The target was an HTH arsR-type domain-containing protein from Actinomycetes.

Target sequence: MTIIETGEDVRPAVALFHSLADQTRLAIIRRLMLGEQRVRDLVGDLGLAQSTVSAHMACLRDCGLVEGRNEGRQTYYSLSRPELMDTLVAAEALLTATGNKVALCPNYGNPEEAR

Starting minibinder: SNDDDDDNILIIAVMLALMQKIVNAYLERARNTDDPEEIRRIFRSILELLAEFYDFLRDFLRNS

Co-folded model of the target and the binder:
């Protein structure tokens, strides 16, 4: 199953563009690349209100980009589509090929430049 | 400012990578059919998608 649709109607592809073109959602997705996360983990890491993180997570789940696993009282979220991971890797490759040094992964970034 | 520029560049790269994957999926469909009418519909869809993508990028860069 894939998130990439090739029907005559391109509106689902356009909706996917809008879903991924959000800095907060991308920040959440980048944290999920590291493994499963709870909402409270993301709240602490991103400095956002819990309701904000929960709303973005609901949108991502509705788009089929994340899934939740219940364990006790906690829900653990993970990326549900390898195509999304491949897209993020391809975006990093494009940045490198065009001479941009903006890092997608926190472990990947350039050191802060000394002044 | 530089931080806003870095975030915008990341979003653009993700959108370009996504566009590339979607267009390649359409082209794969075109490769797997001999029906000239289906091939025309696929390329019409690609052209429509590229137009929507151009409008998205134009509006994104104008508002950034």

All structures and binding outcomes described here were computed predictions, not measurements.

The first variant carried the binder mutations Y26F and E48R, and it was predicted to bind worse than the starting design. Y26F removed a hydroxyl from helix 1, and E48R reversed a charge on helix 2. Neither design could be placed reliably on the target, so no contact explained the difference. The starting design remained the running best.

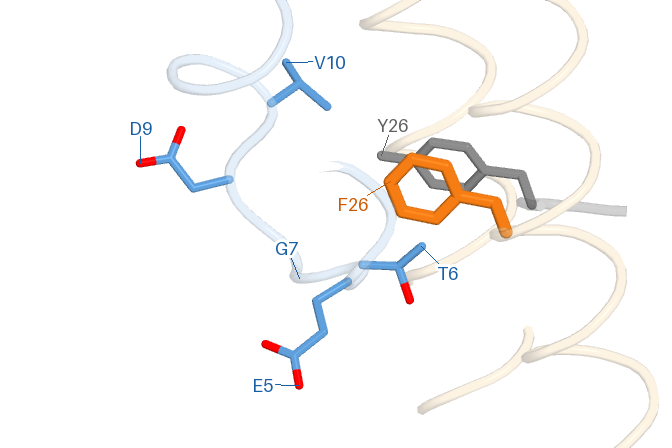
Y26F near target E5, T6 and G7, with the old side chain in gray, the new one in orange and target residues in blue. Only one of the repeated predictions is pictured each time, with dashes for its possible hydrogen bonds; the text follows the consensus of the predictions, so the two can differ.

Together, I9Q, R29Q and E48W were expected to leave the binder holding the target less tightly. Glutamine replaced a hydrophobic and a charged residue on helix 1, while helix 2 gained a large aromatic ring. The binding geometry remained uncertain, and the mutations were discarded.

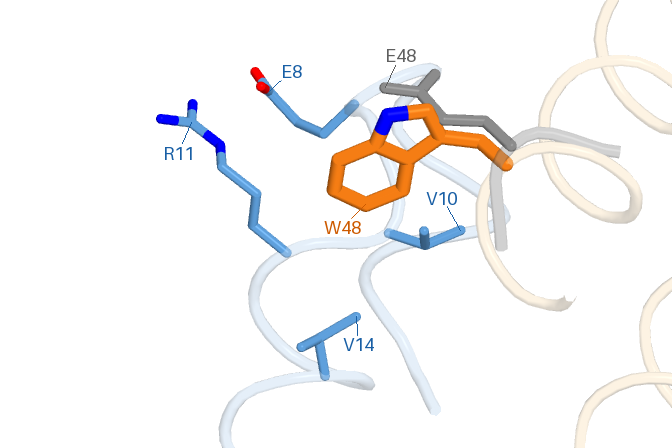
E48W with target E8, V10, R11 and V14.

Next to the running best, the I22H, Y26F and L49M variant bound worse in the prediction. Histidine added polarity to helix 1, the hydroxyl at position 26 was again removed, and a flexible methionine replaced leucine on helix 2. There was still no dependable interface to interpret.

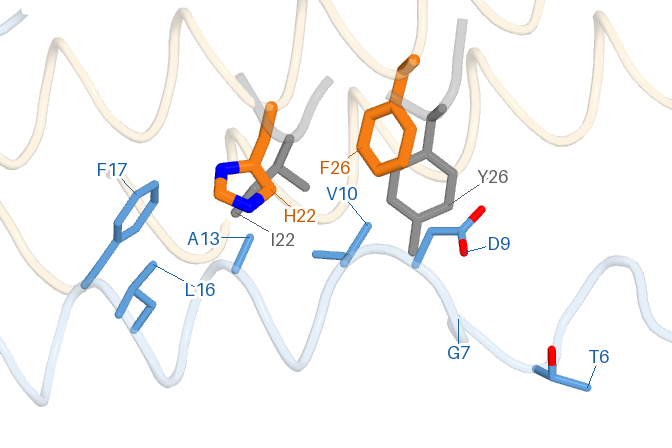
Y26F and I22H among target residues including T6, V10, L16 and F17.

With D6Y, R29H and F53G, computed binding was weaker than that of the running best. Besides removing two charges from helix 1, the variant put glycine into helix 2. Glycine tends to destabilize helices, but without a reliable complex this was only a possible cause.

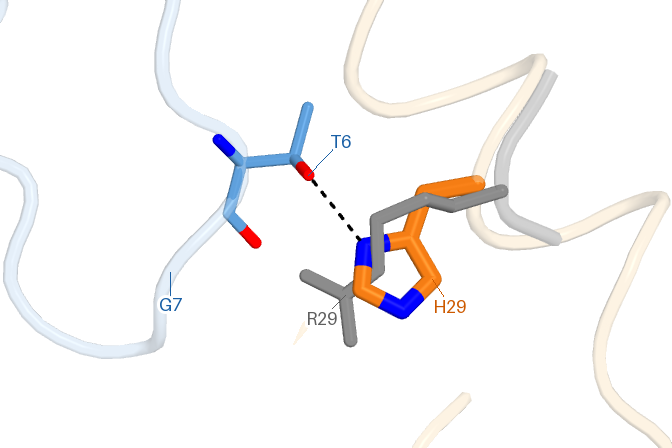
R29H beside target T6 and G7.

For the L10I and K21Q variant, the prediction was better binding. The binder now took up a well-defined position on the target. On helix 1, I10 packed against target V102 and L104, while Q21 lay against target T87 and hydrogen-bonded to it. A branched hydrocarbon plausibly suited the two nonpolar loop residues, and a neutral amide the threonine, although neither mutation could be credited alone. Both were carried forward in the new running best.

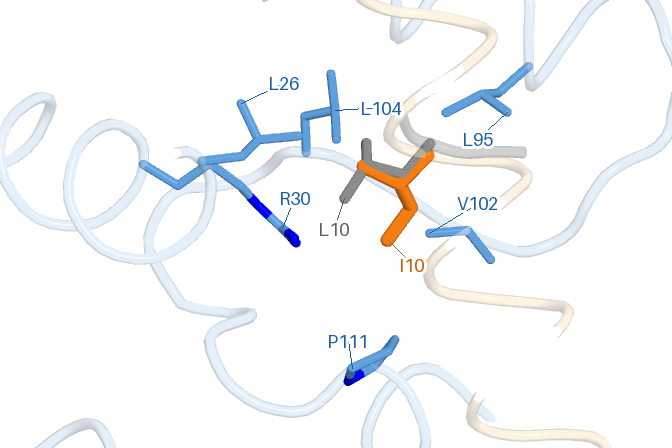
L10I among target residues including L26, L95, V102 and L104.

M15W, R41H and F56Y were predicted to leave the binder bound far less tightly. In the running best, binder M15 on helix 1 and F56 on helix 2 both touched target F17 and A21, and binder R41 formed a salt bridge with target E8. The variant had no reliable placement. Crowding around target F17 or loss of the charge pair could have contributed, and none of the mutations was kept.

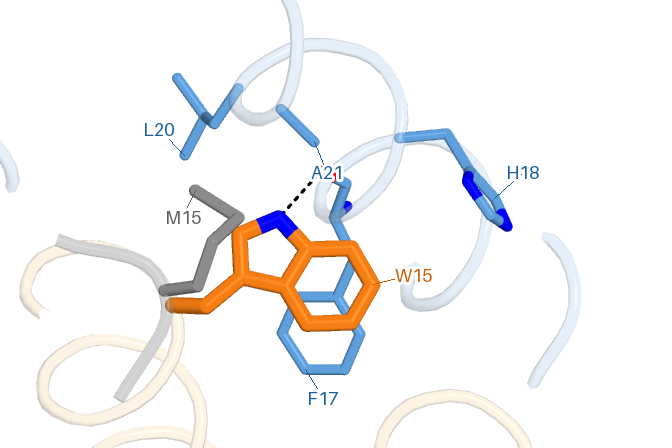
M15W with target F17, H18, L20 and A21.

Compared with the running best, the L18M, T33D and S45M variant had far worse modelled binding. Binder L18 had nestled among target L16, F17, L20 and T87, and binder S45 had hydrogen-bonded to the backbone of target E8. T33, in the binder's loop, had no lasting contact. Methionine offered neither leucine's branched shape nor serine's hydroxyl, which may explain why the complex became uncertain.

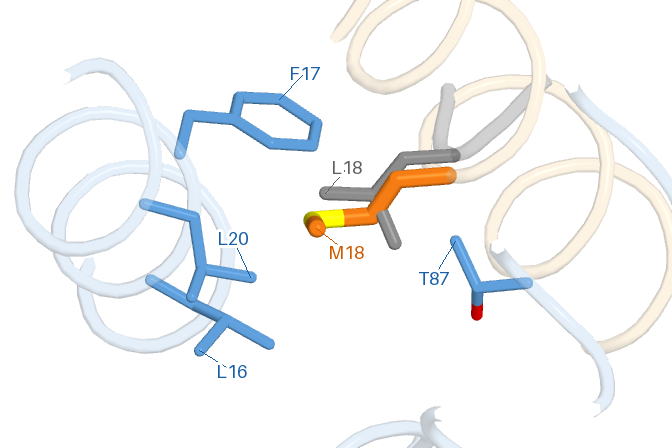
L18M with target L16, F17, L20 and T87.

The variant combining I9E, Q21S and S45E was computed to bind far more weakly than the running best, with no clear docking position. Binder I9 had only grazed target L95 and N100, but binder Q21 and S45 had both made hydrogen bonds. Serine may have been too short to reach target T87, and glutamate at position 45 may have been repelled by target E8.

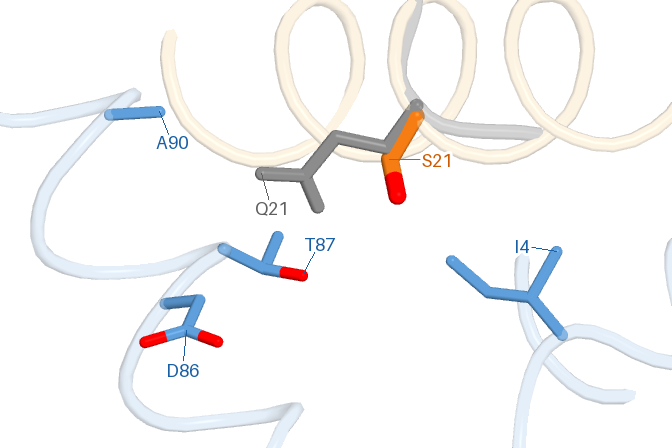
Q21S, with the variant laid onto the earlier design's pose, near target I4, D86, T87 and A90.

In the case of A13V and F56L, predicted binding was worse. Binder A13 had touched target L95, and valine reached target A91 and L94 as well. Leucine at position 56 kept target F17 and H18 but lost A21. Contacts also shifted along helix 1: the hydrogen bond to target Q23 passed from binder D7 to N8, binder I10 and I11 met target L26, and binder V14 lost target L26 and A91. The added packing apparently did not make up for the losses, and the running best stood.

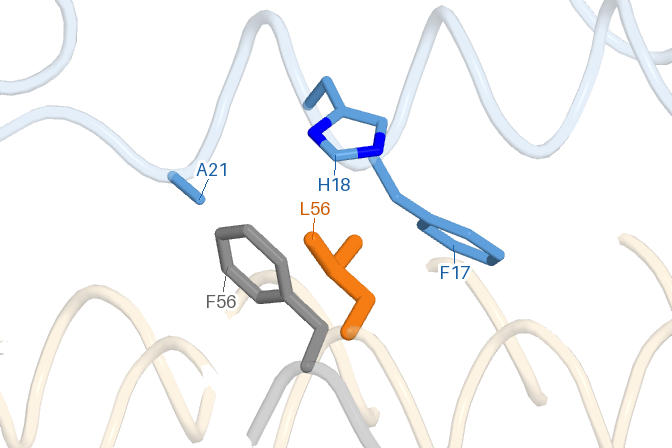
F56L beside target F17, H18 and A21.

I10V and L49A were expected to loosen the binder's hold. Both shortened hydrophobic side chains at the interface, where binder I10 had met target V102 and L104, and binder L49 had met target V10. The smaller residues may have left gaps, though the variant's own contacts could not be established.

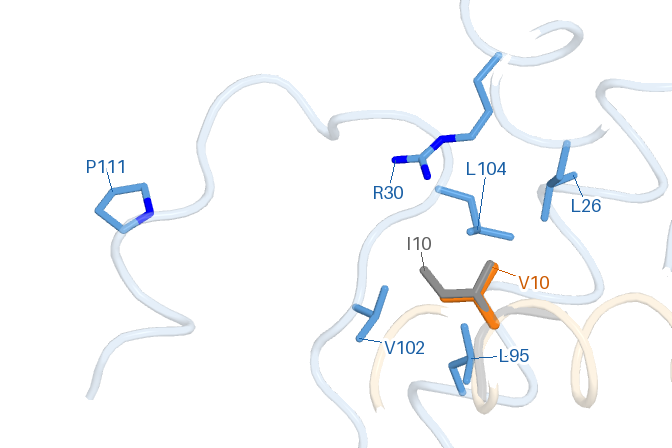
I10V with nearby target residues including L26, V102 and L104.

Against the running best, the I10M, A17F and S45F variant was predicted to bind far worse, and its orientation was unresolved. The small binder A17 had sat against target A90 and A91, where a phenyl ring probably lacked room. The other mutations changed the shape presented to target V102 and L104 and removed the hydroxyl near target E8, so the cause was not isolated.

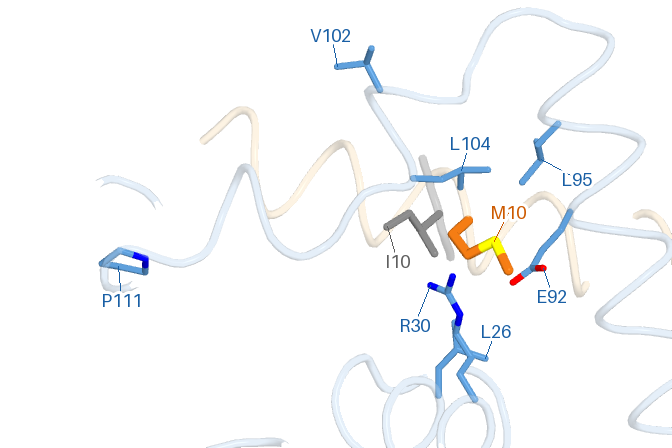
I10M among target residues including E92, L95, V102 and L104.

With D7E, L18A and Y26L, all on helix 1, computed binding was far weaker than that of the running best. Binder D7 had hydrogen-bonded to target Q23, and binder L18 had covered the patch around target F17. Binder Y26 had rested on target T6 and hydrogen-bonded to the backbone of target E5 and G7. No dependable complex remained, perhaps because packing and polar anchors were disturbed together.

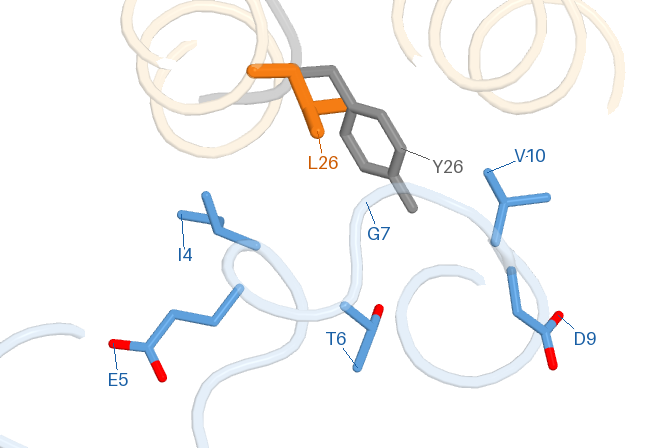
Y26L near target residues including I4, E5, T6 and G7.

For the M15T and N24R variant, the prediction was far worse binding, without a settled interface. Threonine shortened a helix 1 side chain that had touched target F17, L20 and A21, while arginine added charge at a position with no consistent target contact. These contacts did not reveal whether one mutation or the pairing was responsible.

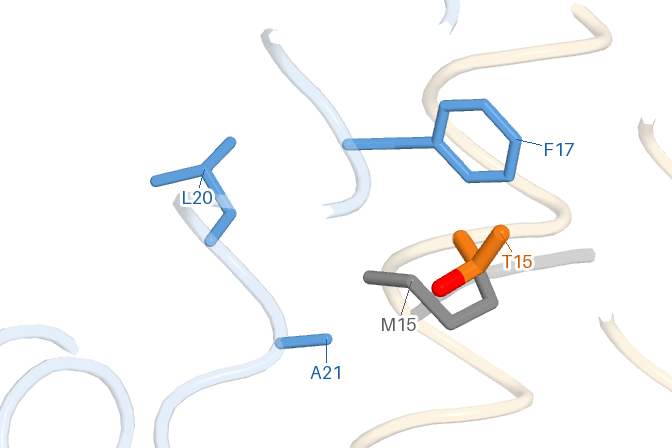
M15T beside target F17, L20 and A21.

L18Y and L49Y left the binder far less tightly bound in the prediction. The leucines had occupied largely nonpolar sites, binder L18 around target L16, F17 and L20, and binder L49 against target V10. Tyrosine's larger ring and polar tip may have fitted poorly at either site, but the variant could not be positioned well enough to tell.

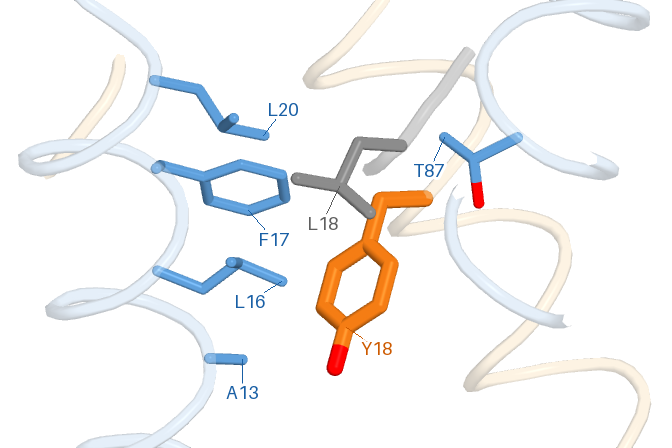
L18Y with target A13, L16, F17, L20 and T87.

Next to the running best, the R29T, F53I and L57M variant was expected to bind far worse. Binder R29 had packed against target T6 and hydrogen-bonded to its backbone, a reach that threonine probably lacked. On helix 2, F53 and L57 had both touched target F17. With both regions altered, the binding geometry became uncertain.

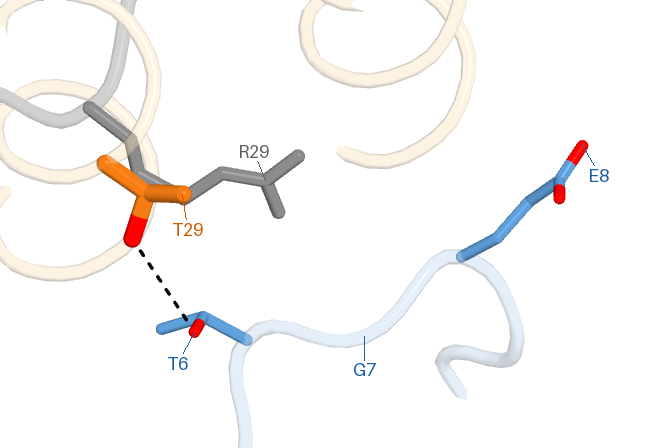
R29T near target T6, G7 and E8.

The M15Q and L49Y variant was computed to bind far more weakly than the running best and had no trustworthy placement. Both mutations introduced polar groups where the binder had met hydrophobic surface: target F17, L20 and A21 for position 15, and target V10 for position 49. Burying such groups without hydrogen-bond partners could have been costly.

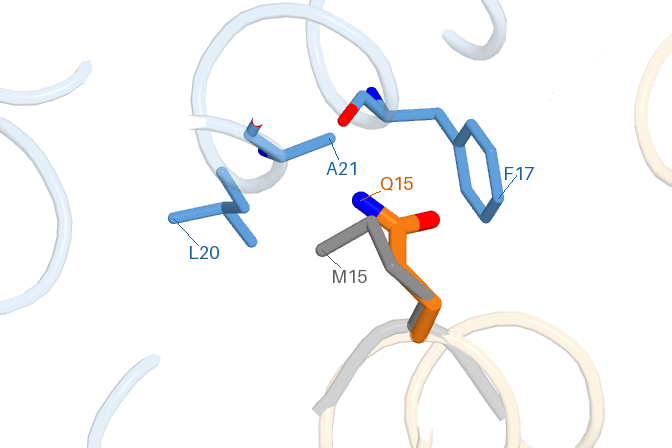
M15Q, with the variant laid onto the earlier design's pose, beside target F17, L20 and A21.

In the case of D6W and S45Y, modelled binding was worse. Binder D6 had touched target V102, and binder S45 had bonded to the backbone of target E8. Broad aromatic rings may have suited these target loops poorly, although no new contacts could be assigned. The running best still carried only L10I and K21Q.

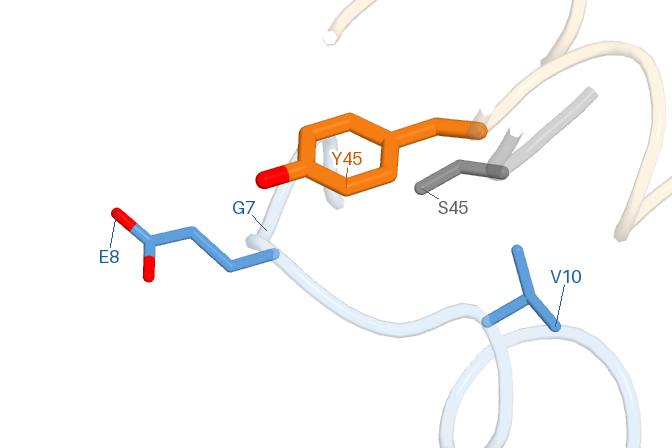
S45Y near target G7, E8 and V10.

M15T, F53Y and D59E were predicted to leave the binder bound more tightly. Binder T15 kept target F17 but gave up L20 and A21, binder Y53 retained the aromatic contact with target F17, and position 59 still had no regular partner. Binder M19 and L49 now reached target F17 too. Meanwhile, binder L18 lost target L20, and target E8 lost its packing with binder R41 and its backbone hydrogen bond with binder S45.

Fuller enclosure of target F17 may have outweighed these losses. Since M15T had fared far worse alongside N24R, its companions evidently mattered. All three mutations entered the running best.

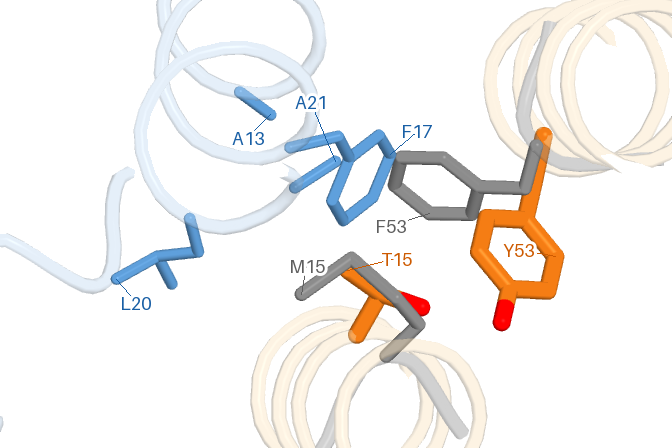
M15T and F53Y with target A13, F17, L20 and A21.

Compared with that running best, the L16Y and S45K variant was predicted to bind better. Binder Y16 lay against target L94, as leucine had. Binder S45 had by now only brushed target G7, E8 and V10, whereas K45 packed against target E8 and hydrogen-bonded to its backbone. Elsewhere, binder F60 gained target A21, binder V14 lost target L20, and binder R41 lost its salt bridge with target E8.

A long, positively charged hydrogen-bond donor plausibly suited this acidic loop better than the methionine, glutamate, phenylalanine or tyrosine tried earlier, though none was tested alone. Both mutations were kept.

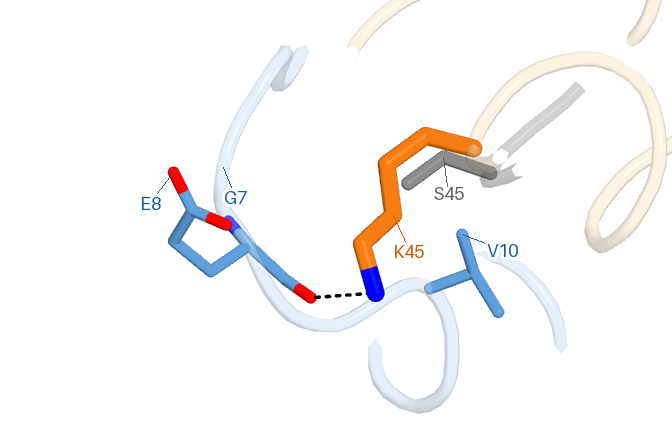
S45K near target G7, E8 and V10.

The best design overall carried L10I, M15T, L16Y, K21Q, S45K, F53Y and D59E. It was predicted to bind far better than the starting design, through a confidently modelled interface.

Final sequence: SNDDDDDNIIIIAVTYALMQQIVNAYLERARNTDDPEEIRRIFRKILELLAEYYDFLREFLRNS

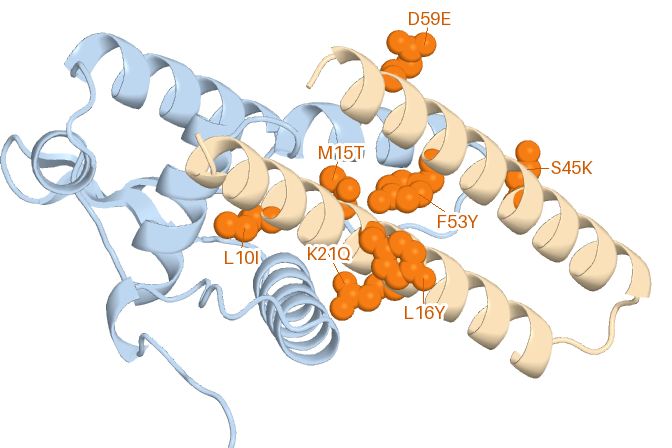
The final complex, with the target in pale blue, the binder in pale orange and side chains that differ from the start as orange spheres.

Against this target, the predictions favored a largely hydrophobic face surrounding target F17, supplied by binder T15, L18 and M19 on helix 1 and L49, Y53 and F56 on helix 2. A second patch called for branched aliphatic residues, with binder I10, I11 and V14 on target L26 and binder I10 also reaching target V102 and L104. Small side chains at binder positions 13 and 17 were favored against target A91.

Around this core, the predictions favored polar side chains able to reach a hydrogen-bond partner: binder N8 to target Q23, binder Q21 to target T87, and binder Y26, R29 and K45 to the target backbone from T6 to E8.

Because mutations always came in groups, the features to avoid remained inferences. The predictions disfavored variants that replaced leucine at binder position 18 or 49, enlarged the alanine at 13 or 17, exchanged the phenylalanine at 56, shortened the hydrogen-bonding residues at 21, 26 or 29, or placed an acidic or aromatic side chain at 45.